Student: The target is the bacterial DNA-binding protein HU: MTKADFVELVQKNGEFESKAAAERAVKAFITSVTEALVKKETVSLVGFGTFSTVDVAEKSGKVPGTDKTYTKPAHTAPKFKMGKTLKDAVAGN
The starting design is a 64-residue minibinder: SPEALERAEALASFLFKAFKEFAHELTKDLIRANPERKEEYEEAYVEMVRDFQEDLEEVARAEQ

In silico complex, binder last:
């Protein structure tokens, strides 16, 4: 499925009068999730899933066979968890 | 029912591809907002796609 195919589906389901309006809605959705995650807020979409952030601990180690070490600093990461309604739909009813 | 299984597999394949595209676009937005964290966001993308695939596989096992 292409981005264009998805936009057409959004147009149909959202009853948008134009493809351009549906494209703006898709972009607005992505931008809105982005802004929420930058603020470490949760976006819970009933029937679909939840976008959130998780803390990732610093990770350090030694490169095998060398004296070199590596460090990945602690940070936050975006995460998505599929909701029950969506899982049920995939299960076949 | 073989028909229900076929439909479920088609839906799972469709959802995985759609989510992967969405996660990719989200990752590009996050990088645009904080370019210095590019590698962290790219790593998170891989994990989000993997987690979504695992959720789909968990559903498949539950249906047996």
Where do they meet?

Tutor: The binder's two helices cover a largely hydrophobic surface, formed by HU's helical residues F29, I30, V33, L86 and V90 and strand residues F51, P78, F80 and M82. Target lysines K72, K81 and K87 add salt bridges. Every structure and outcome here is a computed prediction, not a measurement.

Student: With the start as the incumbent, what do E21->K and E63->Q do?

Tutor: Computed binding is about level, so the incumbent stays. Binder E21, in helix 1, touches target K3, and E63, in helix 2, touches target A91. The mutant's placement is uncertain, leaving its contacts unknown.

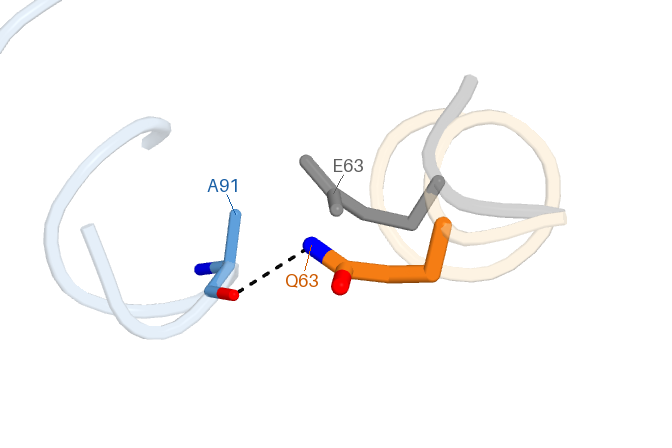
E63->Q beside target A91, with the old side chain gray, the new one orange and the target's residues blue. In every panel, a dashed line is a polar contact in that particular model; only those that persist from model to model count as bonds in the text.

Student: And F19->L with F52->M?

Tutor: This mutant is predicted to bind more weakly. Both phenylalanines, one from each helix, meet target F80, and F52 also meets target M82. Smaller side chains may fill that space less well, but no reliable complex emerges, and neither replacement can be blamed alone.

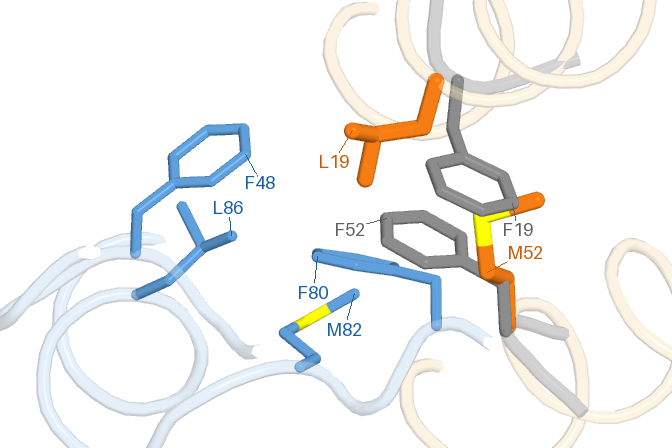
F19->L and F52->M with target F48, F80, M82 and L86.

Student: What about E63->L?

Tutor: Computed binding goes up, making this the incumbent. Near the end of helix 2, leucine rests against target A91 just as glutamate does. A nonpolar side chain probably suits alanine's methyl group better than a charged one.

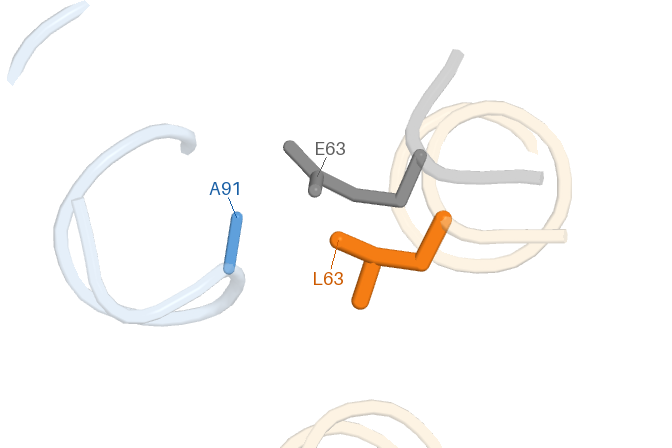
E63->L beside target A91.

Student: How do R37->L and V59->I fare?

Tutor: They roughly tie with the incumbent and are not kept. In the binder's loop, R37 hydrogen-bonds to target T76, whereas leucine touches target H75. Isoleucine keeps valine's contacts with target K87, V90 and A91. Binder E58 loses its salt bridge to K87, and L63 its contact with A91, with little net effect.

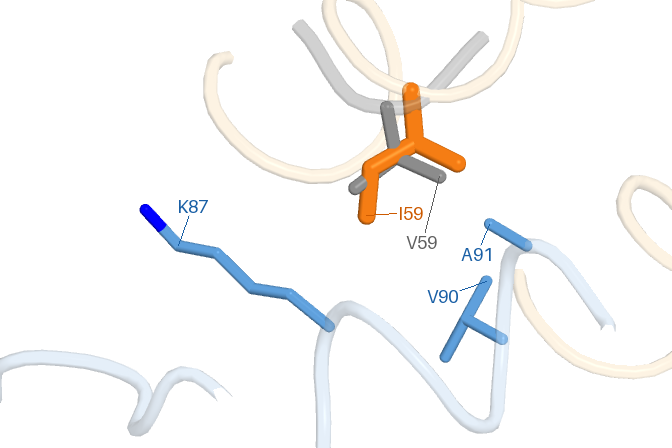
V59->I among target K87, V90 and A91.

Student: D51->L together with L63->G?

Tutor: That pair is far inferior by the score, with no dependable placement. In helix 2, D51 has no steady partner on HU, while L63 covers target A91. Glycine removes that side chain and may loosen the helix, though D51->L could also contribute.

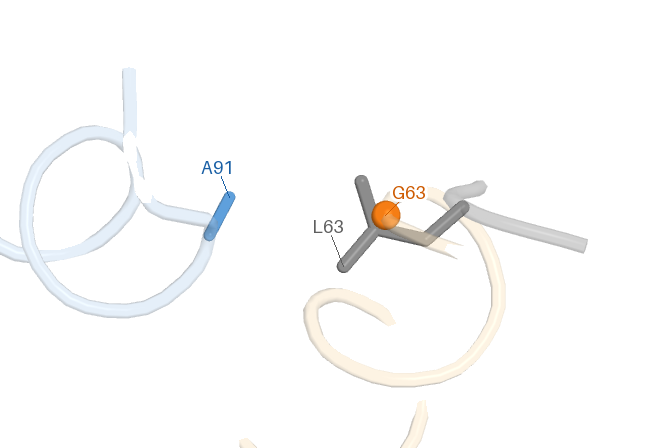
L63->G beside target A91.

Student: What does F22->Y do?

Tutor: Computed binding goes down sharply. Binder F22, in helix 1, nestles among target F29, I30 and F51. Tyrosine adds only a hydroxyl, which is plausibly costly to bury among nonpolar groups. Where the mutant sits is doubtful.

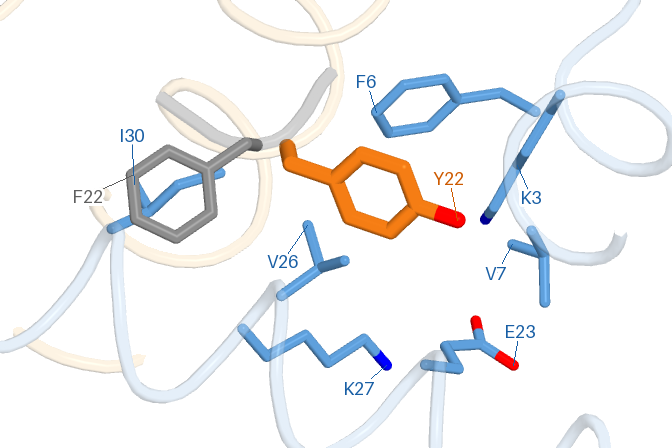
F22->Y, with the old binder overlaid on the new pose, near target K3, F6, V26 and I30.

Student: And F14->R with L56->F?

Tutor: The mutant is predicted to bind far more weakly. In the incumbent, F14 touches target M1, and L56 lies against target M82 and V90. Charge at the first position or bulk at the second could disrupt that packing, but there is no trustworthy complex to consult.

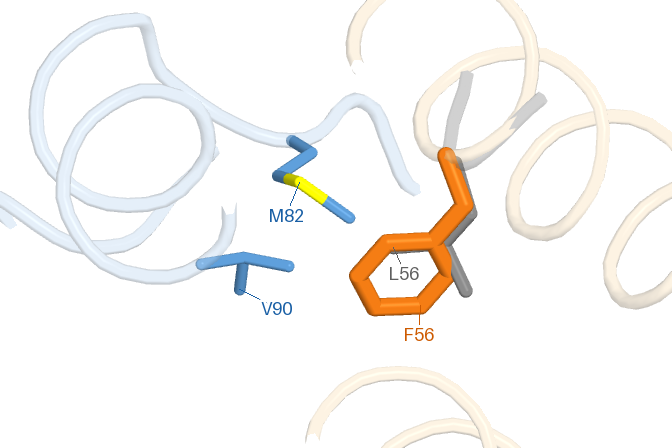
L56->F with target M82 and V90.

Student: What happens with E21->I?

Tutor: It is superior by the score and becomes the incumbent. Glutamate only grazes target K3, while isoleucine contacts both T2 and K3. Binder F14 also gains target L9, and F22 gains target V33, suggesting that the branched, nonpolar side chain helps seat helix 1.

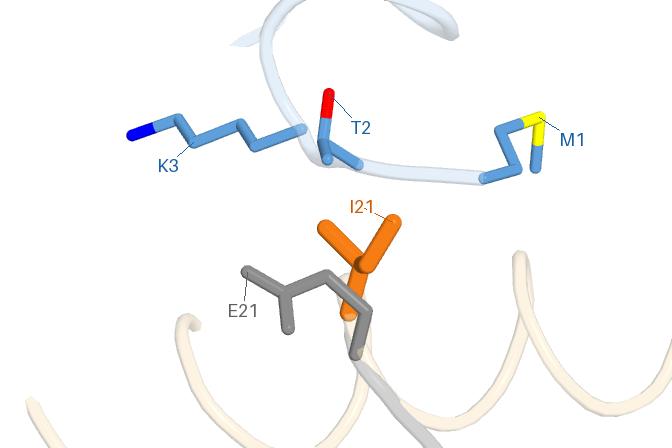
E21->I beside target M1, T2 and K3.

Student: How about D29->S and N34->Q?

Tutor: Together they are predicted to bind more tightly, and both carry forward. Serine in helix 1 keeps aspartate's contact with target T34 and adds a hydrogen bond to it. In the loop, the longer glutamine reaches target V38, where asparagine has no steady partner. Binder L15 and L26 pick up target L86 and F51 respectively, while F22 loses target V33. Either replacement might account for the gain.

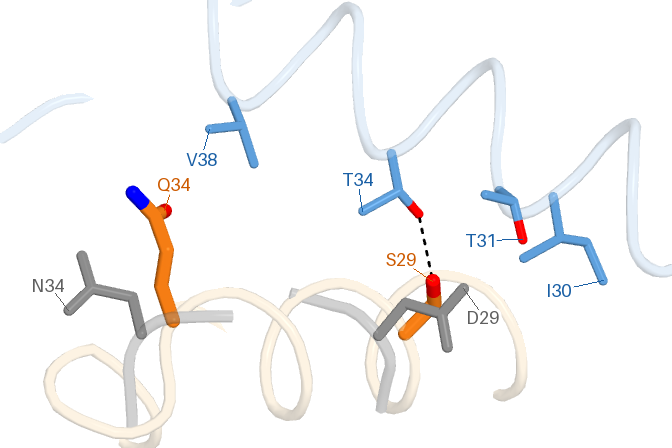
D29->S and N34->Q with target I30, T31, T34 and V38.

Student: What of V59->I on its own?

Tutor: Computed binding is essentially unchanged, so valine stays. Either side chain reaches target K87, V90 and A91 from helix 2. With isoleucine, binder D55 loses target M82 and its salt bridge to K87, and L63 loses A91. The extra carbon seems to offer no net benefit.

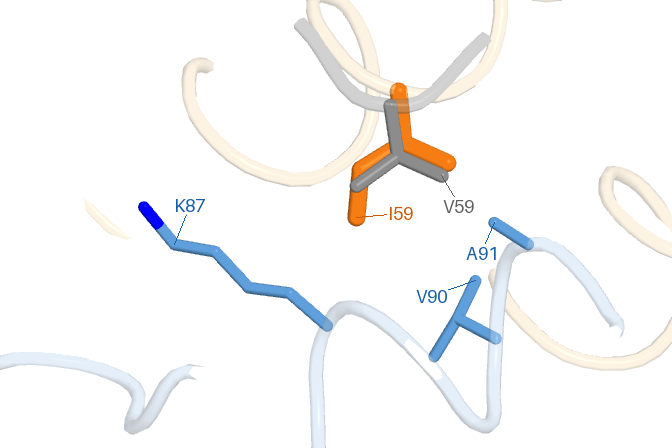
V59->I against target K87, V90 and A91.

Student: And F22->N?

Tutor: It is far inferior by the score, and cannot be placed with confidence. A small, polar amide replaces the ring that meets target F29, I30 and F51. As with tyrosine, the likely lesson is that this patch tolerates polar groups poorly.

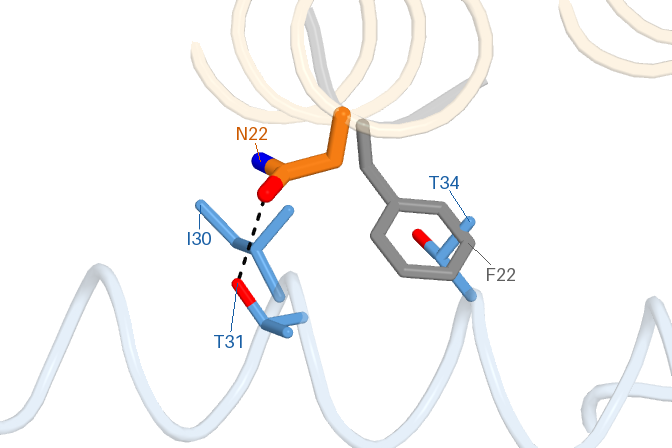
F22->N, with the old binder overlaid on the new pose, near target I30, T31 and T34.

Student: What does Q34->E give?

Tutor: A near tie by the score, and the incumbent keeps glutamine. Both loop residues touch target V38, so that contact may depend more on length than on charge.

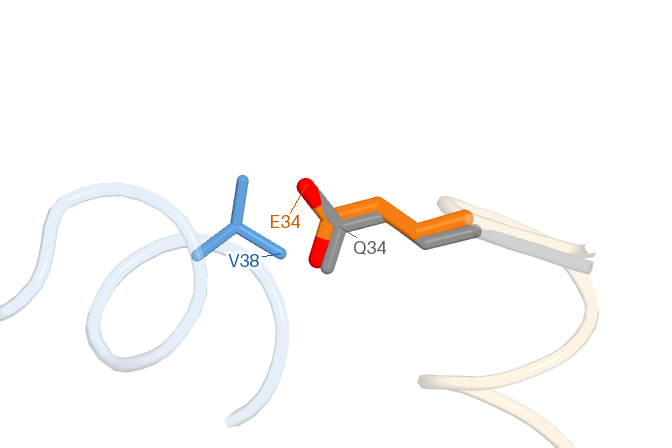
Q34->E beside target V38.

Student: L56->F paired with L63->F?

Tutor: Computed binding goes down steeply. The rings keep the leucines' partners: target M82 and V90 for position 56, and A91 for 63. Binder L15 gains target V90 and L26 loses target F51, which hardly explains so large a drop. Both mutants containing L56->F fare badly, casting suspicion on it, although neither isolates it.

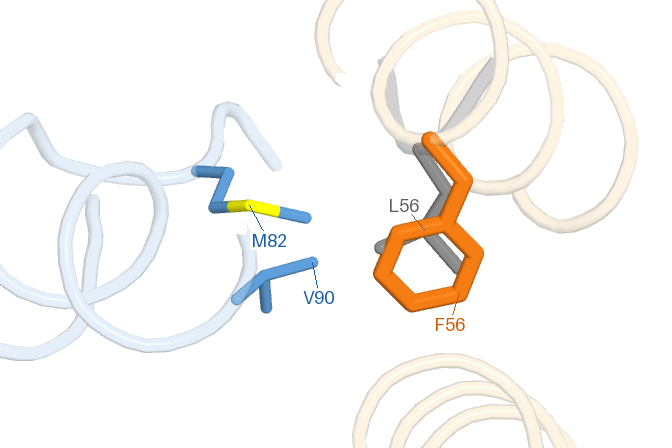
L56->F against target M82 and V90.

Student: How does A18->F do?

Tutor: It is predicted to bind more weakly. Alanine in helix 1 just brushes target M1, whereas phenylalanine reaches M1, F6 and F48. However, binder L15 loses target L86 and I21 loses M1. Perhaps the ring makes its own contacts by pushing its neighbors away.

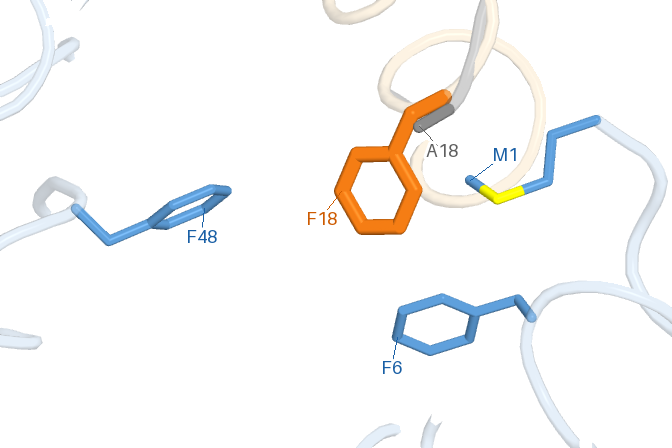
A18->F among target M1, F6 and F48.

Student: And L11->R?

Tutor: Computed binding goes up, and this mutant becomes the incumbent. Arginine in helix 1 retains leucine's contact with target V90 and hydrogen-bonds to the backbone of target A89, V90 and A91. These end a helix, where free carbonyls should welcome a positively charged donor. Binder A8 also gains contact with A91.

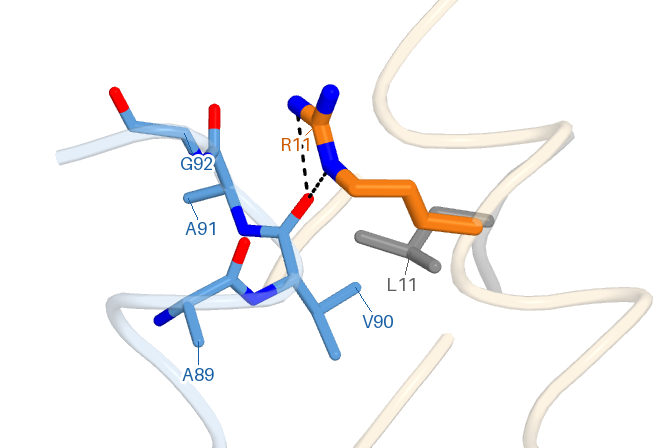
L11->R with target A89, V90, A91 and G92.

Student: What about L26->K with R37->T?

Tutor: That mutant is predicted to bind much more weakly, and its position on HU is unresolved. Binder L26, in helix 1, sits among target V33, L37 and F51, and binder R37 hydrogen-bonds to the backbone of target T76. Burying a charge and shortening the loop's donor could both hurt.

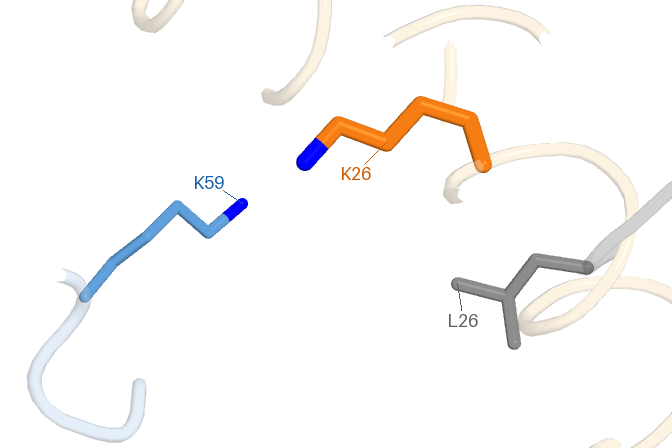
L26->K, with the old binder overlaid on the new pose, near target K59.

Student: And F22->L with A60->I?

Tutor: The pair is superior by the score and is kept. Leucine retains target F29 and trades I30 and F51 for F48, staying nonpolar, unlike tyrosine or asparagine. Binder I21 gains target F6, while D55 and E58 lose salt bridges to target K87. Position 60, in helix 2, has no steady target contact before or after, but could act indirectly, so the credit cannot be divided.

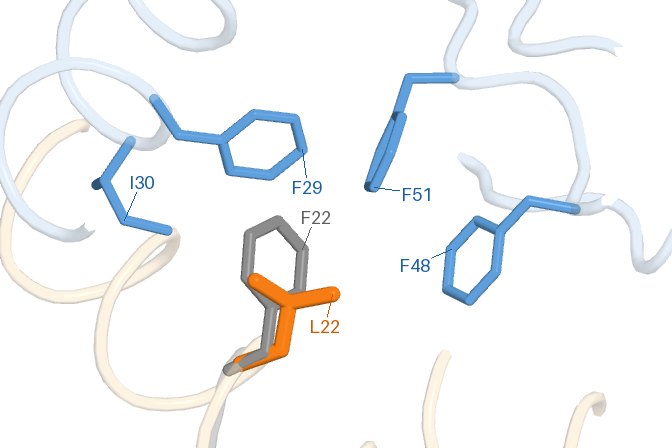
F22->L among target F29, I30, F48 and F51.

Student: Which design ranks highest overall?

Tutor: The one combining L11->R, E21->I, F22->L, D29->S, N34->Q, A60->I and E63->L, which is predicted to bind far more tightly than the start. Its sequence is: SPEALERAEARASFLFKAFKILAHELTKSLIRAQPERKEEYEEAYVEMVRDFQEDLEEVIRALQ

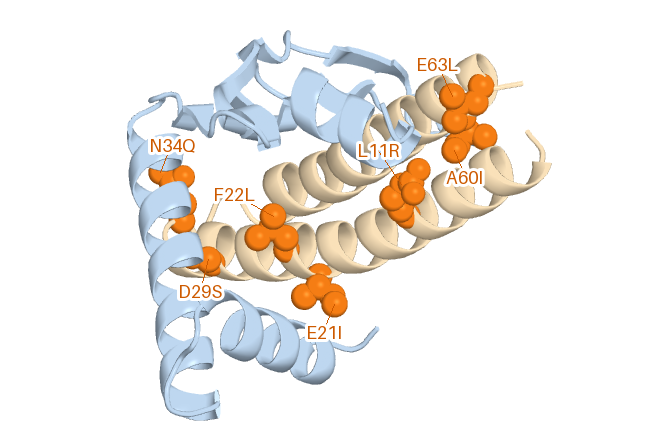
The whole final complex, with the target pale blue, the binder pale orange and side chains that differ from the start as orange spheres.

Student: So what does HU want from a binder?

Tutor: The predictions favor a hydrophobic face spanning both helices. Binder L22 and L26 cover the patch around target F29 and V33, while F19, F52 and L56 cover target F80, M82 and V90. Aliphatic side chains suit the flanks: isoleucine at 21, valine or isoleucine at 59, and leucine at 63.

Polar groups are favored where they have partners, notably arginine at 11 for the end of HU's last helix. Serine at 29, beside target T34, is favored together with glutamine at 34, where glutamate does about as well.

The predictions argue against polar side chains at binder position 22 and a bulky ring at 18. Less certainly, because the evidence comes from paired replacements, they discourage charge at 14 or 26, phenylalanine at 56, glycine at 63, and giving up the rings at 19 and 52.